Designing a minibinder for an Sm domain-containing protein from Sar

Target sequence, which may be one domain of the protein: MVSSLVTEPLDLIRLSLDEQVFVKCRGNRELKGTLYAYDPHMNMVLGNVEETYYEEESKSNTQNSEKKLKKRRIEMLFLRGDLIILVKPAVKLGKST

Starting binder: MSLEEFLIEFLEELEEVEDEEELEEVVEDFAEKSDYQPKIEFENDNLYVIVRDKKDGKERKVEIEPDKDYLEKFEEALQ

Predicted complex (target, then binder):
């Protein structure tokens, strides 16, 4: 049995330098942007970021899962690694031709 | 010092700043030791660092992950 660990978070992050990444953060925040820098603590500098934030301040009809979805663009964002739940590369693997 | 390295180090120092005088000292220290001139701005409840590359004058605007207690301190200091 071969256990390949190429999918470790830091390995995926390193391969994603200067590439689009998807980051899910605590507090119902999702980020899509270009990874400019990171460190061993997974602090990140992201560029050209689209932030999607779910606001739970629905006034009357909170029965369904229709939360207000707020989107904004951030030219460059410093993100603390402690807030990161998940990092995914936006580039599909396996094809270069 | 690269821009990305500058940003990481500068932003780590900003977490320890407690007042405007310390903020100015950190800004001046980092400006002197790098090719970048940082500036702090507060806009629409968001904290920003404006980083100017001294060589070509290009500016980058970096949003700092919001920390409501931290933002409140800067808002009062800038008042």
């Amino acid at each position: 049995m071969v256990s390949s660990l190429v999918t470790e978070p830091l390995d995926l992050i390193r391969l994603s330098l200067d590439e689009q990444v998807f980051v899910k953060c605590r507090g119902n925040r999702e980020l899509k942007g270009t990874l400019y820098a990171y460190d061993p603590h997974m602090n990140m500098v992201l560029g050209n970021v689209e932030e999607t934030y779910y606001e739970e301040e629905s006034k009357s009809n909170t029965q369904n899962s229709e939360k207000k979805l707020k989107k904004r663009r951030i030219e460059m964002l410093f993100l603390r690694g402690d807030l990161i739940i998940l990092v995914k590369p936006a580039v599909k693997l396996g094809k270069s031709t | 010092m690269s821009l990305e390295e500058f940003l990481i180090e500068f932003l780590e120092e900003l977490e320890e700043v407690e007042d405007e005088e310390e903020l100015e000292e950190v800004v001046e220290d980092f400006a002197e030791k790098s090719d970048y001139q940082p500036k702090i701005e507060f806009e629409n409840d968001n904290l920003y660092v404006i980083v100017r590359d001294k060589k070509d004058g290009k500016e980058r605007k970096v949003e700092i992950e919001p920390d409501k207690d931290y933002l409140e301190k800067f808002e009062e200091a800038l008042q």

None of these binders has been made or tested, so every structure and outcome here is a computed prediction.

1. Does L11E leave the binder binding better or worse than the reference, the best design so far, which here is the starting one? Neither; predicted binding is about equal. Leu11, in the binder's first helix, packs against the target's Phe78, and glutamate does too. Its methylene groups may supply enough nonpolar surface for that contact. Leucine stays.

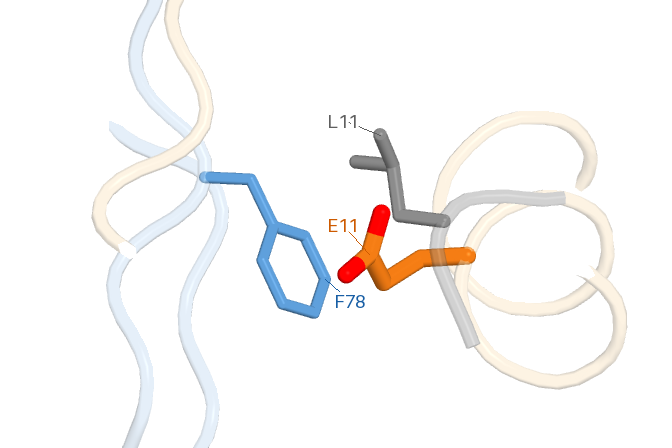
L11E beside target Phe78, with the old side chain gray, the new one orange and target residues blue, as in all the close-ups. Throughout, dashed lines are the polar contacts of just the one model drawn; the text counts only contacts that most of the models share.

2. Should the E12H/V62E/E65L mutant count as a downgrade from the reference? Yes, a large predicted downgrade, with no reliable bound pose. In the reference, helix residue Glu12 lies near the target's like-charged Asp39. On the binder's third strand, Val62 packs against target Met76 and Leu77, while Glu65 forms a salt bridge with target Arg29. Putting a charge at the nonpolar Val62 site is a plausible cause, but the three effects cannot be separated. All are dropped.

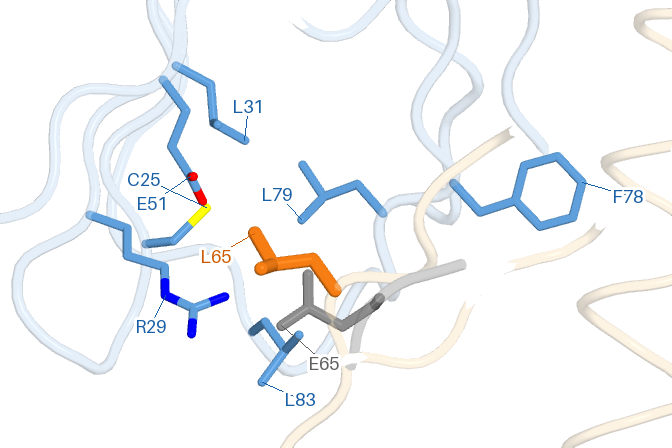
E65L among target residues including Arg29, Leu31, Leu79 and Leu83.

3. What happens to affinity when L11Y is introduced? Predicted affinity holds steady. Tyrosine keeps leucine's contact with target Phe78 and also reaches target Arg80, packing against it and forming a hydrogen bond. The binder's Asp67 gains a salt bridge to the same arginine. These additions bring no clear benefit, and the reference is unchanged.

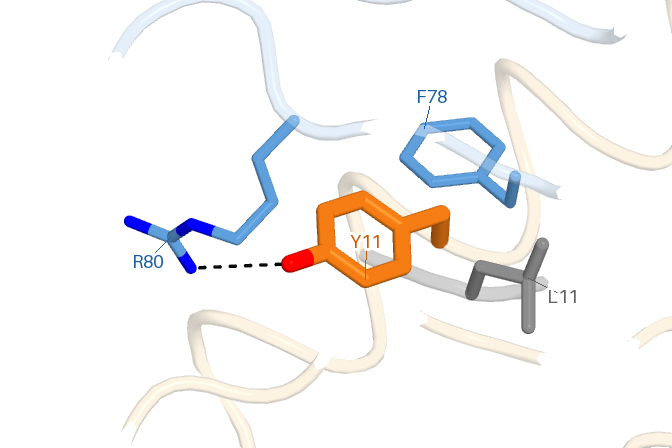
L11Y with target Phe78 and Arg80.

4. True or false: does L11T weaken binding? False; predicted binding barely shifts. Threonine is smaller and more polar than leucine, yet it still touches target Phe78. That contact appears to tolerate quite different side chains. Leucine is retained.

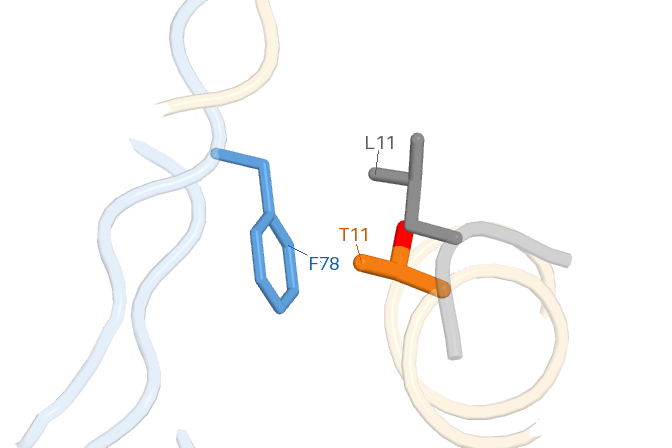
L11T next to target Phe78.

5. Is the K61L/E63L/E65F mutant going to bind worse? Yes, far worse by prediction, and it cannot be placed confidently on the target. All three sites lie on the binder's third strand. In the reference, Lys61 only grazes target Met76, while Glu63 and Glu65 form salt bridges with target Arg72 and Arg29. The mutant replaces three charged residues with hydrophobic ones along the strand that pairs with the target, but no single substitution can be blamed. It is set aside.

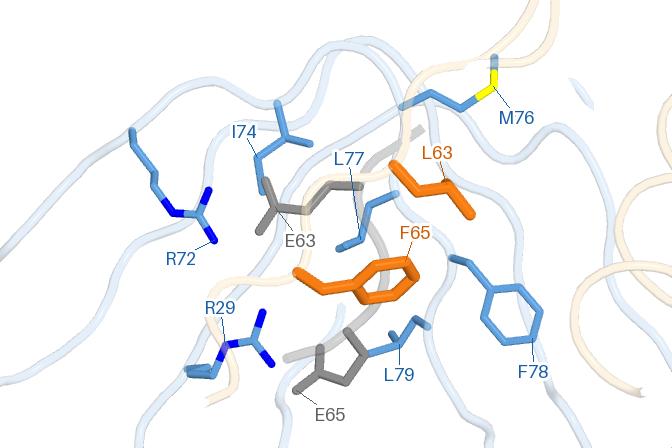
E65F and E63L laid onto the reference's pose, near target Arg29, Arg72, Ile74, Leu77 and Leu79.

6. Does E4D/E63N/E65I leave binding better or worse than in the reference? Worse, according to the prediction. In the binder's first helix, Asp4 keeps the packing on target Tyr36 and Ala37. Asn63 keeps its packing and backbone hydrogen bonds but loses the salt bridge to target Arg72. Ile65 still bonds to the backbone of target Phe78, but trades the Arg29 salt bridge and contacts with Leu79 and Leu83 for packing on Arg29 and Leu77. Any of these changes could contribute, and none is kept.

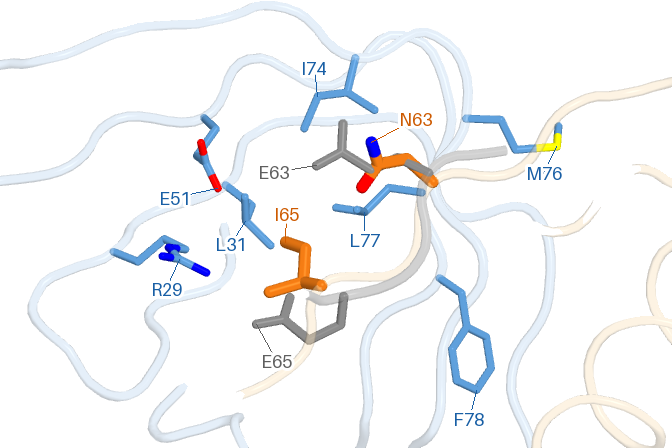
E65I and E63N with target Arg29, Ile74, Met76, Leu77 and Phe78.

7. Should V62W be considered a downgrade? Yes, a severe one in the prediction, which finds no dependable pose. The binder's Val62 sits against target Met76 and Leu77, right beside the backbone hydrogen bonds joining the two proteins. Tryptophan is also hydrophobic, but its large, rigid ring probably cannot fit without disturbing that pairing. Valine stays.

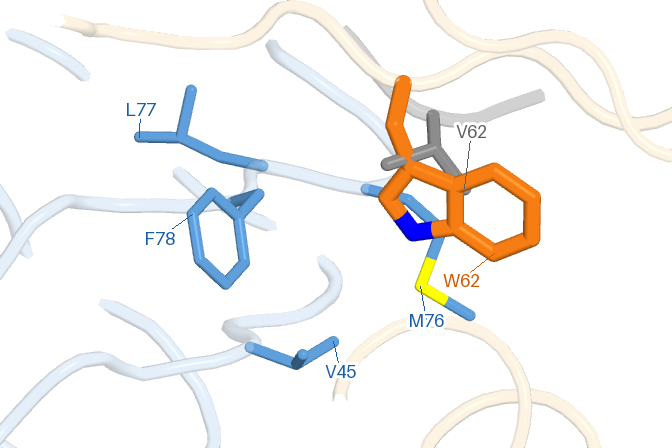
V62W with target Val45, Met76, Leu77 and Phe78.

8. What does E4W do to affinity? Computed affinity stays about level. Near the start of the binder's first helix, Glu4 packs on target Tyr36 and Ala37, and tryptophan extends that contact to Val45 and Met76. There seems to be room for bulk here, though filling it earns no clear gain. The substitution is not adopted.

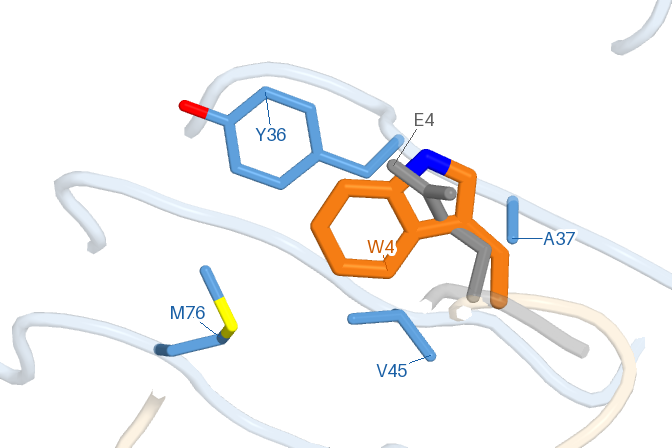
E4W against target Tyr36, Ala37, Val45 and Met76.

9. True or false: does L7K/K61R/E65Q make a weaker binder? True; it is predicted to be much weaker, with no well-defined pose. Leu7, in the binder's first helix, normally packs on target Val45, and lysine brings a charge to that nonpolar contact. Arg61 is a conservative change at a marginal site, while Gln65 lacks the charge that paired with target Arg29. Lys7 is a reasonable suspect, though it is not tested alone. The reference stands.

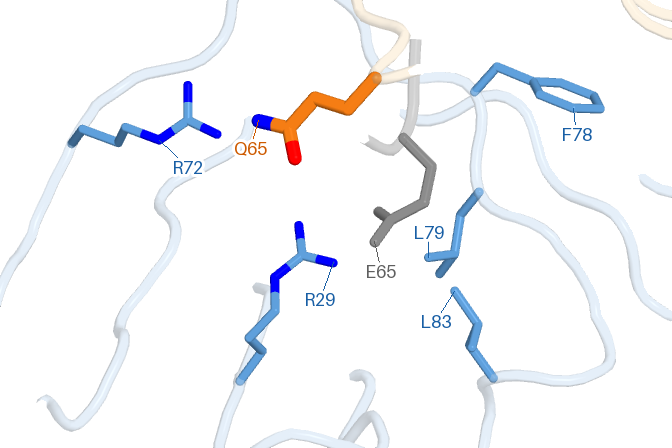
E65Q laid onto the reference's pose, with target Arg29, Arg72, Phe78, Leu79 and Leu83.

10. Will the I8T mutant bind worse? Yes, it is expected to, and its position on the target becomes uncertain. Ile8, in the binder's first helix, packs against target Val45 and Phe78. Threonine keeps the branched shape but is smaller and carries a hydroxyl, so it probably covers this hydrophobic patch poorly. Isoleucine stays.

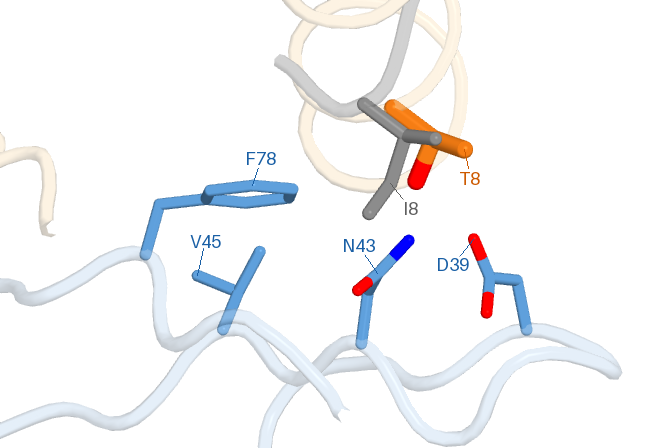
I8T with target Asp39, Asn43, Val45 and Phe78.

11. Does V62I leave binding better or worse? Neither; modelled binding is about the same. Isoleucine preserves valine's packing on target Met76 and Leu77 and also touches Phe78. The site appears to accept one extra carbon on a branched, strand-friendly side chain, although tryptophan seems too much. Valine remains in the reference.

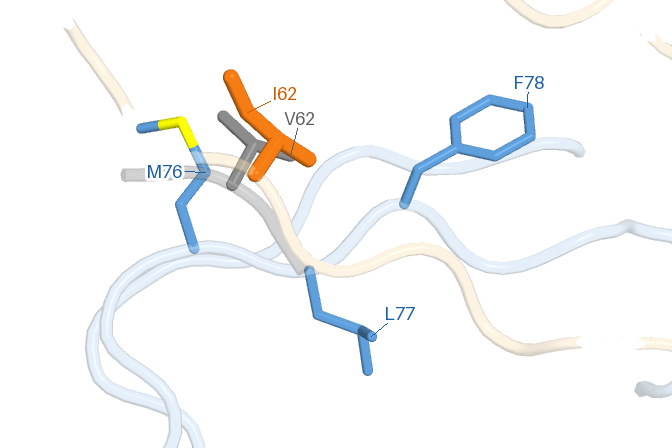
V62I beside target Met76, Leu77 and Phe78.

12. Should N46E count as a downgrade? No, the prediction makes it a lateral move. Asn46, on the binder's second strand, has no consistent contact with the target, whereas glutamate forms a salt bridge with target Arg72. Binder Asp67 also pairs with target Arg80. Such ion pairs may gain little because the charges are already well solvated by water. The substitution is left behind.

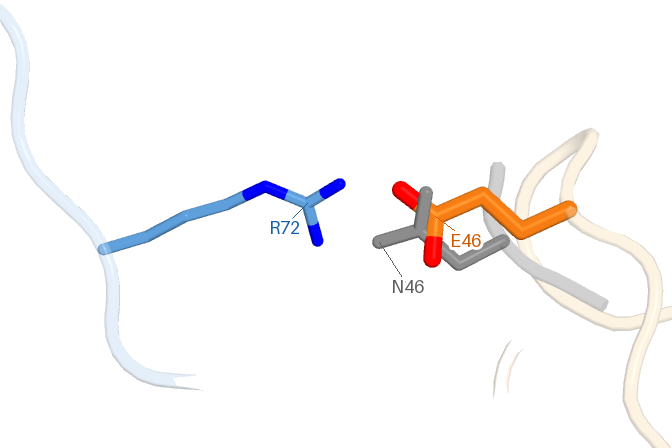
N46E with target Arg72.

13. What happens to affinity with E65P? It is predicted to hold steady. The binder's Glu65 has a salt bridge to target Arg29, a backbone hydrogen bond with Phe78, and packing on Leu79 and Leu83. Proline, which has no backbone NH to donate, loses all of these and packs on target Leu77 instead. The contacts do not explain why this costs so little. Glutamate stays in the reference.

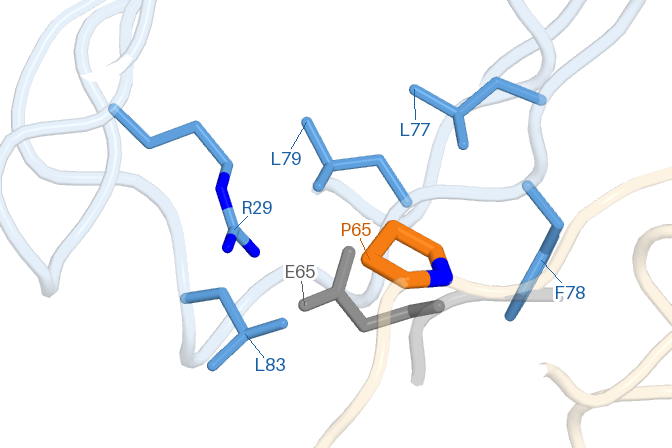
E65P among target Arg29, Leu77, Phe78, Leu79 and Leu83.

14. True or false: does E63L weaken binding? False; predicted binding becomes stronger. Leucine gives up glutamate's salt bridge with target Arg72 but keeps the packing on Ile74 and Leu77 and the backbone hydrogen bonds with Met76 and Phe78. A nonpolar side chain probably suits those aliphatic neighbors better than a carboxylate does. The same substitution appears in mutant 5, so that loss likely arose from its partners or the combination. E63L enters the reference.

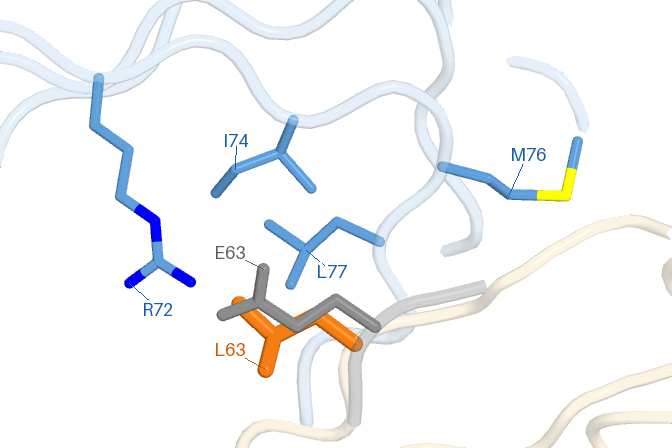
E63L with target Arg72, Ile74, Met76 and Leu77.

15. Is I8M/V62W/L63M going to bind worse than this reference? Yes, much worse in the model, with no trustworthy pose. In the reference, the binder's Ile8 packs on target Phe78, Val62 on Met76, Leu77 and Phe78, and Leu63 on Ile74 and Leu77. V62W caused a similar loss alone and could account for this one, so little can be learned about the methionines. None of the three is kept.

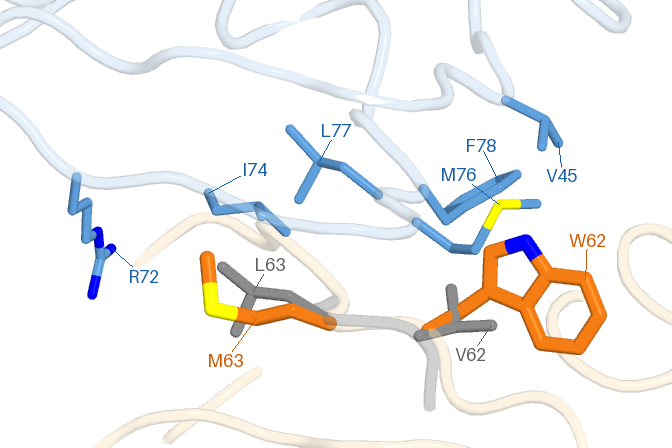
L63M and V62W with target Val45, Ile74, Met76, Leu77 and Phe78.

16. Does P66V leave binding better or worse? Better, by prediction. Pro66, in the loop after the binder's third strand, only brushes target Arg80 and Leu83. Valine packs against Arg80, and the neighboring binder residue Glu65 gains a backbone hydrogen bond with that arginine. Removing the proline ring may let the backbone continue its pairing with the target. P66V is carried forward.

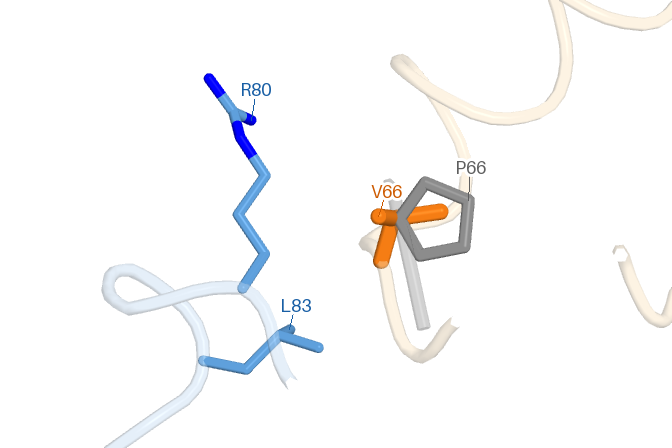
P66V near target Arg80 and Leu83.

17. Should L11M be considered a downgrade? No, it is a predicted upgrade. Methionine packs on target Phe78 just as leucine does, so the contacts alone do not explain the gain. Its flexible, sulfur-containing chain may fit the aromatic ring more closely, though glutamate, tyrosine and threonine were tried here in an earlier reference and are not directly comparable. L11M joins the reference.

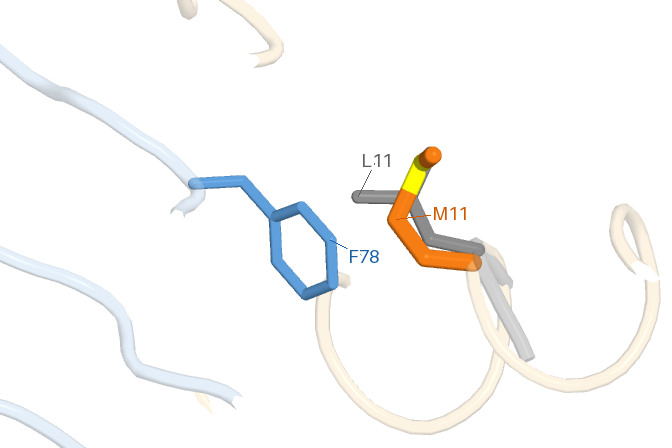
L11M against target Phe78.

18. What happens to affinity when E4P/E41I/E65M is introduced? Predicted affinity rises. Pro4 keeps the packing on target Tyr36 and Val45, and position 41, on the binder's first strand, makes no lasting target contact before or after. In this reference, Glu65 pairs with target Arg72 and packs on Leu77 and Leu79, but lies near the like-charged Glu51. Methionine removes both charge interactions, packs on target Arg29, Leu31 and Leu79, and keeps the backbone bonds with Phe78 and Arg80. Binder Ile8 also gains target Ala37, while binder Leu63 loses Leu77. Met65 offers a plausible explanation, but the credit belongs to the set, and all three are kept.

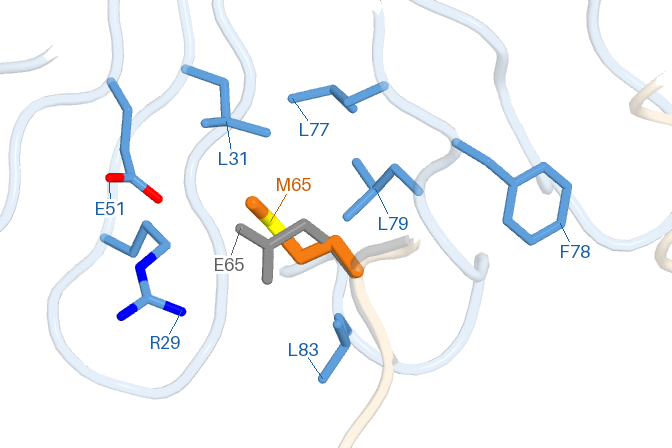
E65M among target residues including Arg29, Leu31, Glu51, Leu77 and Leu79.

19. True or false: does L63F make a weaker binder? False; computed binding hardly moves. Phenylalanine keeps leucine's packing on target Ile74 and the backbone bonds with Met76 and Phe78, and it restores contact with Leu77. Either hydrophobic side chain seems adequate here, and leucine stays.

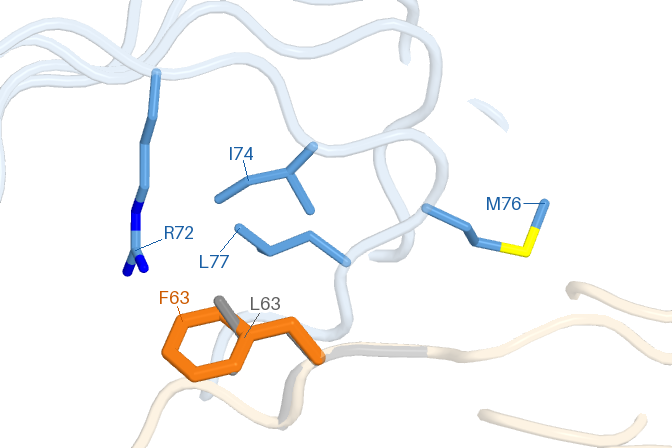
L63F with target Arg72, Ile74, Met76 and Leu77.

The best design overall is mutant 18, which carries E4P/L11M/E41I/E63L/E65M/P66V. It is predicted to bind far better than the starting binder, with a confidently modelled interface.

Final binder: MSLPEFLIEFMEELEEVEDEEELEEVVEDFAEKSDYQPKIIFENDNLYVIVRDKKDGKERKVLIMVDKDYLEKFEEALQ

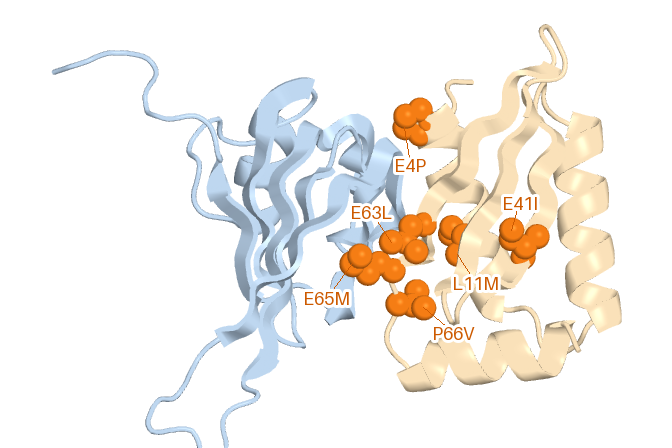
The whole final complex, with the target pale blue, the binder pale orange and the side chains that differ from the start shown as orange spheres.

The predictions favor a binder strand that pairs with the target's backbone at Met76, Phe78 and Arg80, through binder positions 63 and 65. Along it, they favor a compact, branched hydrophobe at 62, valine or isoleucine, and leucine or phenylalanine at 63 beside target Ile74. Methionine at 65 packs on target Arg29, Leu31 and Leu79, although its own contribution is not isolated. Valine is preferred to proline at 66, next to target Arg80.

The binder's first helix supplies the other part of the interface, over target Val45 and Phe78. Here the predictions favor isoleucine over threonine at 8 and methionine at the otherwise tolerant position 11. Leu7 stays on target Val45 in the final design, while position 4 accepts quite different side chains.

The clearest things to avoid are tryptophan at 62 and a small polar residue at 8. Charges at 7 and 62 are suspect, but appear only in combinations. Extra salt bridges or a wider contact area do not by themselves improve predicted binding; the models seem to favor well-fitted nonpolar side chains around the paired strands.